Engineer: Our antibody Fv covers a helix face, neighbouring strands and loops on a bacterial YCII-related domain-containing protein.

The target: MKQYLLSVHDVEGAPTPSDEETQIMFRETGRIIDDMRAAGAWVFAGGLTSPDSATVVRVENGATSMSDGPFAETKEHIAGFWVIKCADLDAALAWAERCAAACGPVEVRPFDDLSQA

The starting binder: VH: QVQLQQSGPRLVRPSQTLSLTCAISGDSFDYVFIEDSWIRQSPSRGLEWLGRTLYNGGWSNDYAVSVKSRITVNPDTSRNQFTLQLNSVTPEDTALYYCARGYRFMSLHALTYWGQGTLVTVSS VL: QSALTQPASVSGSPGQSITISCTGTSSDGVDIGVVSWYQQHPDKAPKVLLYDVKKRRSGVSSRFSGSKSGNTASLTISGLQAEDQADYHCSSLTSSGLRVFGGGTKLTVL

Backbone model:
């Protein structure tokens, strides 16, 4: 079994979803998670706070610095994720398709693994 | 449309346990990234968040320090509801109690849906 | 004691703009980046207006806007109207994920 990160992103300035759209999204997400658990695919999931809550810590020449905001200066920032386990990338993409239908675009990234050359 | 409907006693004697129920309709109960909270309001303390239950691979609870030793929040997925139990109440626990549903995903961190409120008086 | 400080009251005349502040502690206390704002009319439950500093709930008038600077979040109501007279609460999360509310602000429309 291989592990994959499925990440969902917010776009800065995008309209806030309606109450109905939000309810549908979380209902469909819950059904997907139930199916992941039933298939033995679910590992972990979490939501993240806005990038305004981020702190970047750097150490240069033994000196620590901390700056507010996200590391990447883009308008698209990770907002939440699933970690799943399944047989291969095709299986992960099938899960990701369902997640994307519920939550918007999903990035699929395999975890590093010594058995995956 | 999501609705939170509260029920429970309006009068509780000192030293007893305050128990309130919040029934949820129009939404699923136990999926990830949704947390269900209890909040109370009094003239002297304003809005005071008491605690929550959250499902993320298992049930977890967090409670405000001020009540942590006396509070339990329990989900009841079979009835699509969650409860508050506050032990050993005193007159200082007299307040208007609310349940609320919030989100913890996609930068929507707020208590979006609220129950109607239940005024609970603690007195002899 | 609240970890979020709001003025006890503010007032304004119809058509004016007013701002309500919500200031937190910068040491591992409160995350100003996730402040939410609630309006509460008498005998009603609070109603969320803004998520995460500046995101308006669908259906909330664009007269309500949010911002932050340093350790302070602000709610601004432009074009003040009589129905805006209410209590306003800010809320956020501590570093340990516990929710806290500010003390509340009573807005009076003159």
């Amino acid at each position: 079994m291989k592990q994959y990160l499925l990440s969902v992103h917010d776009v800065e300035g995008a309209p806030t979803p309606s109450d109905e759209e939000t309810q549908i999204m979380f209902r469909e997400t819950g059904r997907i998670i139930d199916d992941m658990r039933a298939a033995g695919a679910w590992v972990f999931a979490g939501g993240l706070t806005s990038p305004d809550s981020a702190t970047v810590v750097r150490v240069e020449n033994g000196a620590t610095s901390m700056s507010d905001g996200p590391f990447a200066e883009t308008k698209e920032h990770i907002a939440g994720f699933w970690v799943i386990k399944c047989a291969d990338l095709d299986a992960a993409l099938a899960w990701a398709e369902r997640c994307a239908a519920a939550c918007g675009p999903v990035e699929v990234r395999p975890f590093d693994d010594l058995s995956q050359a | 449309q999501v609705q939170l409907q509260q029920s429970g006693p309006r009068l509780v004697r000192p030293s007893q346990t305050l128990s309130l129920t919040c029934a949820i309709s129009g939404d699923s109960f136990d999926y990830v990234f949704i947390e269900d909270s209890w909040i109370r309001q009094s003239p002297s303390r304003g809005l005071e968040w008491l605690g929550r239950t959250l499902y993320n691979g298992g049930w977890s609870n967090d409670y405000a320090v001020s009540v942590k030793s006396r509070i339990t929040v329990n989900p009841d997925t079979s009835r699509n509801q969650f409860t508050l139990q506050l032990n050993s109440v005193t007159p200082e626990d007299t307040a208007l109690y609310y349940c609320a549903r919030g989100y913890r995903f996609m930068s929507l961190h707020a208590l979006t849906y609220w129950g109607q409120g239940t005024l609970v008086t603690v007195s002899s | 004691q609240s970890a979020l400080t709001q003025p006890a009251s503010v007032s304004g005349s119809p058509g004016q703009s007013i701002t309500i502040s919500c200031t937190g502690t910068s040491s591992d206390g409160v995350d100003i980046g996730v402040v939410s704002w609630y309006q509460q009319h008498p005998d009603k439950a609070p109603k969320v207006l803004l998520y995460d500093v500046k995101k308006r709930r669908s259906g909330v008038s664009s007269r309500f806007s949010g911002s932050k600077s340093g350790n302070t979040a602000s709610l601004t109501i432009s074009g003040l109207q009589a129905e805006d007279q209410a209590d306003y609460h800010c809320s956020s999360l501590t570093s340990s994920g516990l929710r806290v509310f500010g003390g509340g602000t009573k807005l009076t429309v003159l």

Analyst: That surface has hydrophobic residues bordered by charged ones. Every structure and outcome here is computed, without experimental confirmation. Numbering runs sequentially along each chain.

Engineer: Take light-chain Y to V at position 51, where the framework tyrosine rests against target T16. Is this a better predicted binder?

Analyst: No, they're on par, so the parent sequence stays. Valine makes no lasting contact, suggesting the ring is dispensable.

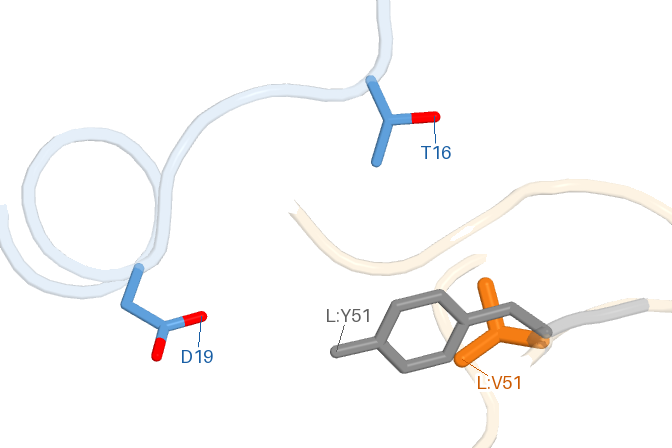
Light-chain Y to V at position 51 with target T16 and D19; old side chain gray, new orange, target blue. Dashes in these pictures mark polar contacts in a single prediction; the text follows the consensus of the predictions, so the two can differ.

Engineer: Consider heavy-chain S to R at position 28, I to V at 34 and G to A at 58. The originals respectively graze target R27, contact F26 and graze R37. Does predicted binding at least match the parent's?

Analyst: Yes, it matches, and the parent stays. Arginine forms a salt bridge with target D34 while valine loses F26, possibly an even trade.

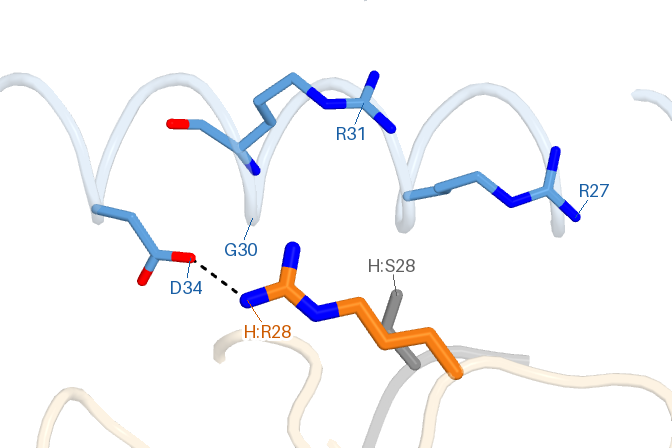
Heavy-chain S to R at position 28, with target R27, G30 and D34.

Engineer: Now heavy-chain V to Y at position 32 and G to R at 57, plus light-chain V to K at 53. The first site touches target I33, the second skims R37 and W42, and the third lacks steady contact. Bad news?

Analyst: No, predicted binding rises, making this the parent sequence. Tyrosine covers target G30 and I33, arginine reaches W42, F44 and the V43 backbone, and lysine pairs with D52. Broader packing and complementary charge may both help.

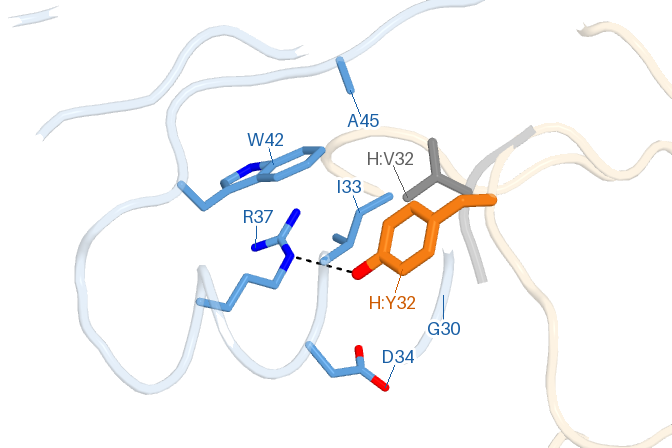
Heavy-chain V to Y at position 32, with target G30, I33 and D34.

Engineer: Is the interaction likely reinforced by heavy-chain D to T at position 30 and Y to S at 32, plus light-chain V to Y at 34? These sites touch target R27, G30 with I33, and T49, respectively.

Analyst: No, likely undermined. Threonine moves to target G30, the new tyrosine keeps T49, and serine retains only I33. Losing the heavy-chain ring may be responsible.

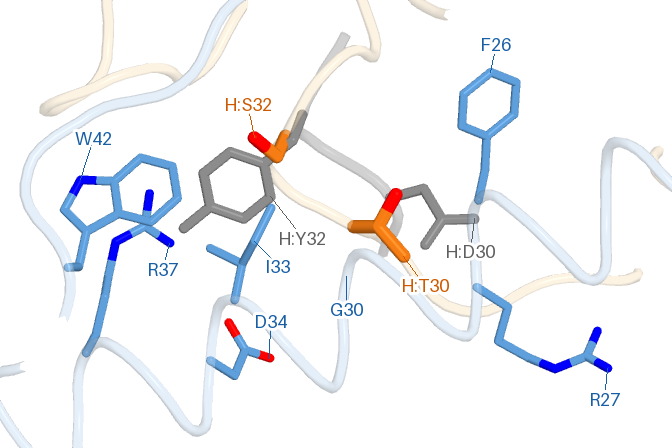
Heavy-chain Y to S at position 32 and D to T at 30, with target R27, G30 and I33.

Engineer: This candidate has heavy-chain F to S at position 33, plus light-chain K to N at 55 and R to H at 56. Phenylalanine contacts target F26, T29, I33 and A45, lysine pairs with D10, and arginine's backbone hydrogen-bonds to T16. A better binder?

Analyst: No, it's predicted to be far poorer, with no reliable placement on the target. Removing aromatic packing and a salt bridge together is a plausible cause.

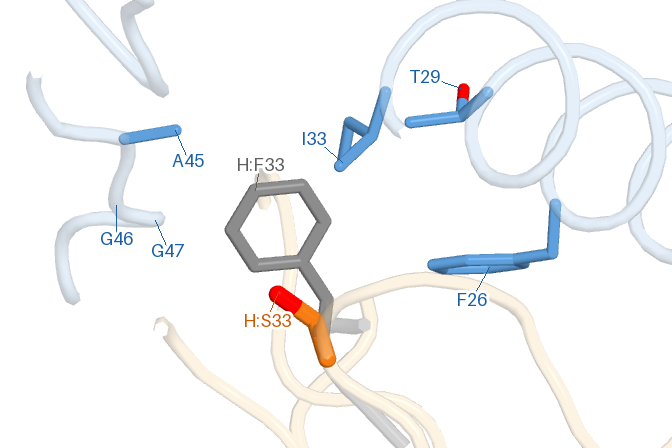
Heavy-chain F to S at position 33, with target F26, T29, I33 and A45.

Engineer: Take heavy-chain Y to V at position 32, D to W at 36 and M to F at 106. Tyrosine touches target G30 and I33, aspartate nothing consistently, and methionine V8, M25 and A79. Is this at least the parent's equal?

Analyst: No, predicted binding falls short. Phenylalanine adds target C103, tryptophan finds no partner, and valine loses G30. Losing tyrosine or adding bulk could explain it.

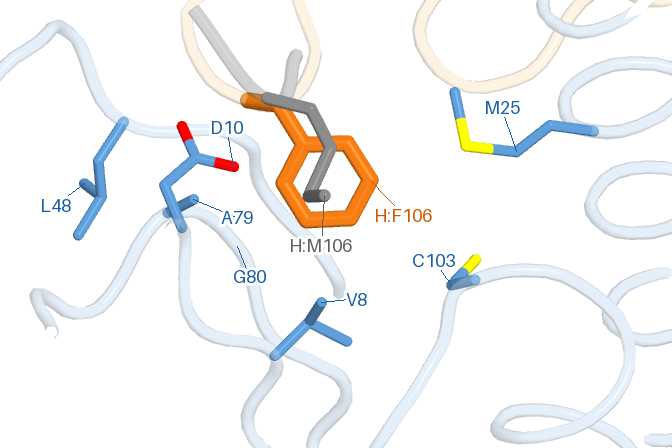
Heavy-chain M to F at position 106, with target V8, M25, A79 and C103.

Engineer: Heavy-chain Y to D at position 113 replaces a hydrogen-bond partner of target Q23. Does that hurt?

Analyst: Yes, predicted binding suffers badly, and no dependable bound arrangement emerges. The ring may support the heavy chain's third binding loop in a way that a short, charged residue cannot.

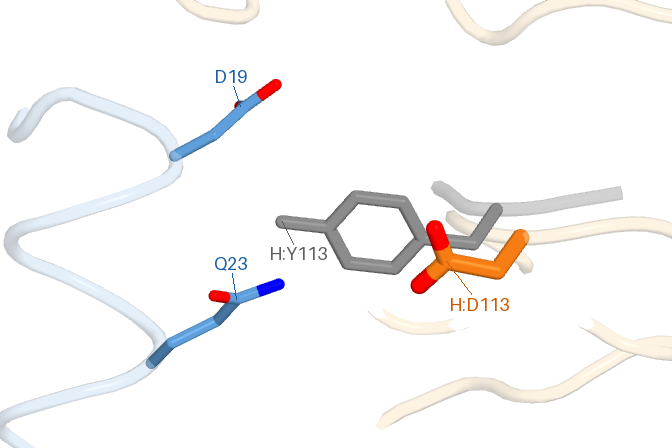
Heavy-chain Y to D at position 113, with target D19 and Q23.

Engineer: Consider heavy-chain D to E at position 27 and Y to D at 32, plus light-chain S to Y at 58. The original aspartate grazes target R27, tyrosine covers G30 and I33, and serine meets S18. Is the interaction likely strengthened?

Analyst: No, likely weakened. Glutamate touches target Q23, the new tyrosine adds P17, and aspartate pairs with R37. That salt bridge may not repay the lost aromatic packing.

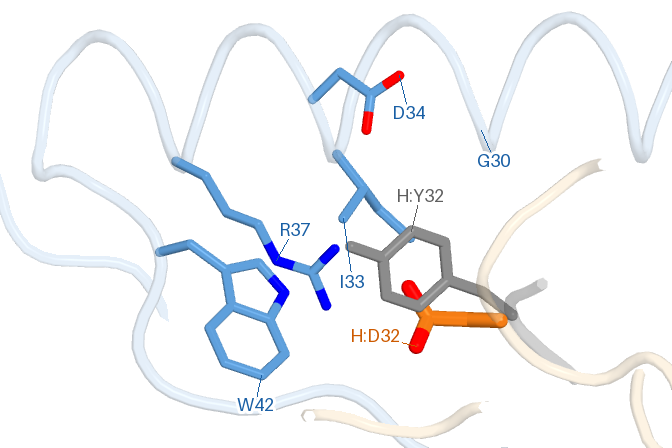
Heavy-chain Y to D at position 32, with target G30, I33 and R37.

Engineer: Now heavy-chain D to S at position 30 and A to R at 110, plus light-chain D to S at 31. The first site contacts target R27, the second nothing steadily, and the third brushes S53. Does this beat the parent?

Analyst: Yes, it's the better predicted binder and becomes the parent. All three new residues only skim the target, arginine near D19 and T22. Contacts explain little here, though less negative charge may suit the nearby acidic residues.

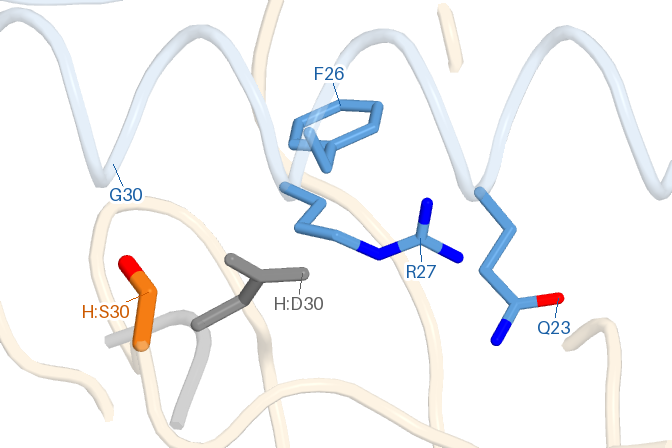
Heavy-chain D to S at position 30, with target F26, R27 and G30.

Engineer: This candidate has heavy-chain F to V at position 105 and L to A at 111, plus light-chain L to K at 93. Phenylalanine contacts target F26, G46, G47, G80 and W82. Of the leucines, only the light-chain one brushes the target, at T49. Does it hold the parent's level?

Analyst: Yes, it's predicted to surpass it and is carried forward. Valine meets target M25 and F26, alanine reaches D19 and T22, and lysine has no steady partner. The smaller side chains may let the heavy-chain loop settle differently.

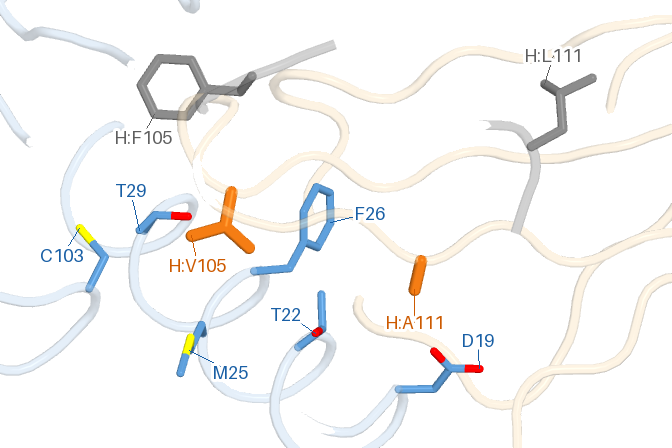
Heavy-chain F to V at position 105 and L to A at 111, old binder overlaid on the new pose, with target D19, T22, M25 and F26.

Engineer: Take heavy-chain Y to D at position 32 and V to Y at 105, plus light-chain K to Y at 53. The parent's tyrosine touches target I33 and hydrogen-bonds to D34 and R37, valine contacts M25 and F26, and lysine pairs with D52. Trouble for binding?

Analyst: Yes, predicted binding drops sharply. Aspartate pairs with target R37, but heavy-chain Y105 meets T29 instead of M25 and F26, and the D52 salt bridge becomes a hydrogen bond. Any of these could contribute.

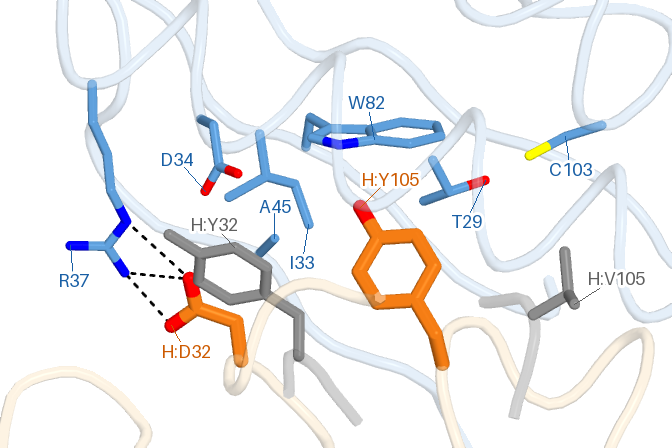
Heavy-chain V to Y at position 105 and Y to D at 32, with target T29, I33 and R37.

Engineer: Consider heavy-chain Y to M at position 103, H to L at 109 and A to N at 111. Tyrosine touches target Q23 and F26, histidine P17 and M25, and alanine D19 and T22. Is the interaction likely reinforced?

Analyst: No, likely severely undermined. Leucine gains target F26, but these sites give up Q23, P17 and D19, suggesting a poorer fit around the helix's start.

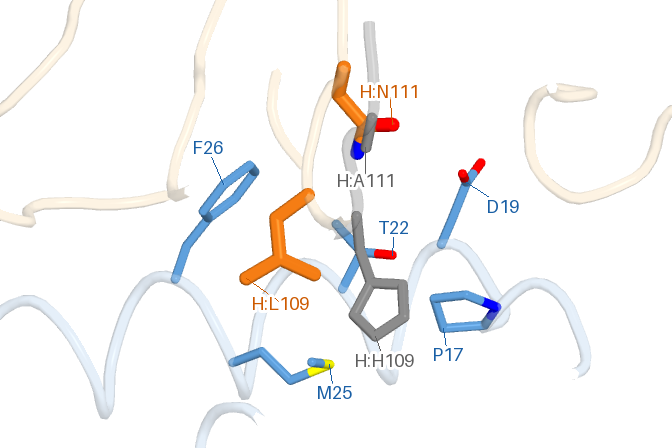
Heavy-chain H to L at position 109 and A to N at 111, with target P17, D19, T22 and M25.

Engineer: Now heavy-chain S to R at position 30 and V to T at 105, plus light-chain S to N at 58. These sites touch target F26, M25 with F26, and S18, respectively. An improvement?

Analyst: No, a poorer predicted binder. Arginine pairs with target D34 and asparagine hydrogen-bonds to the T16 backbone, but threonine loses M25. Its hydroxyl may suit that hydrophobic patch poorly.

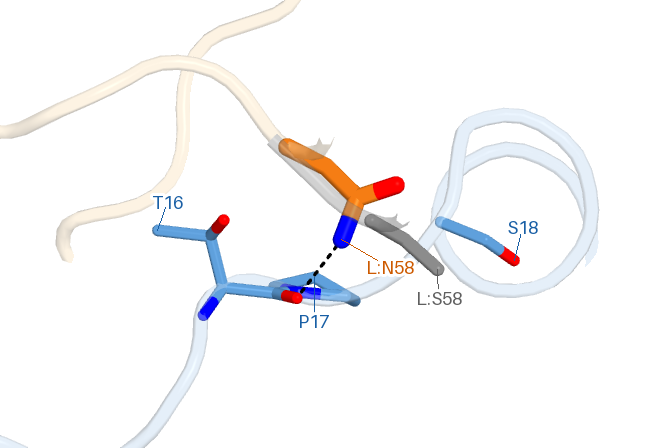
Light-chain S to N at position 58, with target T16, P17 and S18.

Engineer: Heavy-chain R to S at position 104 replaces a residue that just grazes target F26. Is it at least as good?

Analyst: Yes, it's predicted to be better and becomes the parent. Serine also just grazes target F26, so the contacts don't explain the gain.

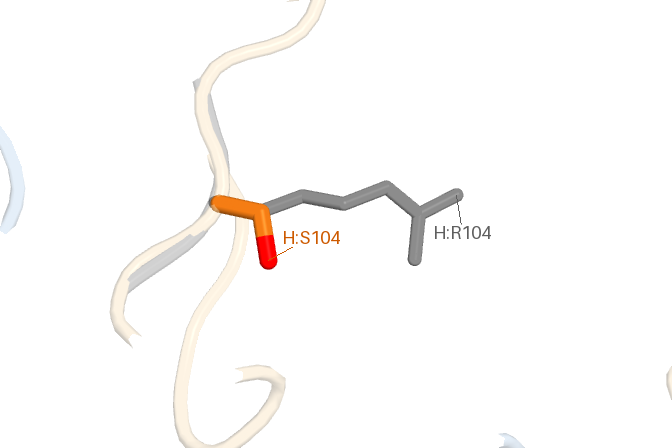
Heavy-chain R to S at position 104, with no target residue close enough to draw.

Engineer: Heavy-chain S to G at position 28 replaces a residue resting against target R27. Is that bad news?

Analyst: Yes, predicted binding suffers. Glycine only skims target Q23, F26 and R27, and having no side chain may loosen the loop.

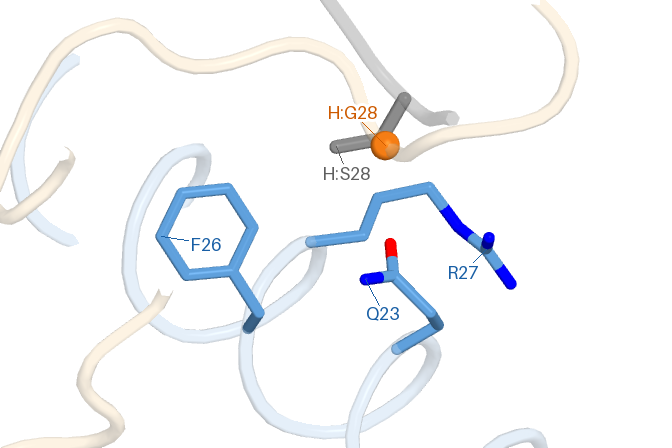
Heavy-chain S to G at position 28, with target Q23, F26 and R27.

Engineer: Which design comes out best?

Analyst: The current parent, predicted to bind far better than the start. It carries heavy-chain S30, Y32, R57, S104, V105, R110 and A111, and light-chain S31, K53 and K93.

Its sequence: VH: QVQLQQSGPRLVRPSQTLSLTCAISGDSFSYYFIEDSWIRQSPSRGLEWLGRTLYNRGWSNDYAVSVKSRITVNPDTSRNQFTLQLNSVTPEDTALYYCARGYSVMSLHRATYWGQGTLVTVSS VL: QSALTQPASVSGSPGQSITISCTGTSSDGVSIGVVSWYQQHPDKAPKVLLYDKKKRRSGVSSRFSGSKSGNTASLTISGLQAEDQADYHCSSKTSSGLRVFGGGTKLTVL

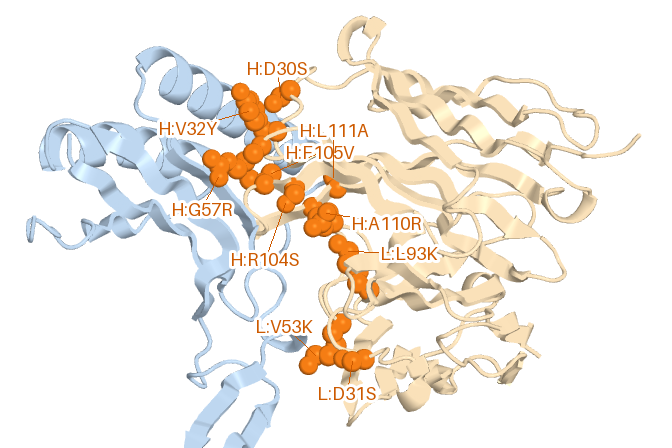
The final complex, target pale blue and binder pale orange, with mutated side chains as orange spheres.

Engineer: What does this target want from a binder?

Analyst: The predictions favor aromatic residues at heavy-chain 32, 33 and 103, against the target's helix and adjoining strand. They favor compact, nonpolar heavy-chain V105 and A111 along that helix, with H109 beside target P17 and M25, and hydrophobic heavy-chain M106 and L108 on the strands. Positive light-chain K53, K54, K55 and R57 complement target D52, E12, D10 and D19.

Single mutations favor serine over arginine at heavy-chain 104, and argue against aspartate at 113 and glycine at 28. Grouped mutations suggest, less certainly, keeping the rings at heavy-chain 32 and 33 and avoiding bulky or polar residues at 105, even when the same candidate gains a salt bridge.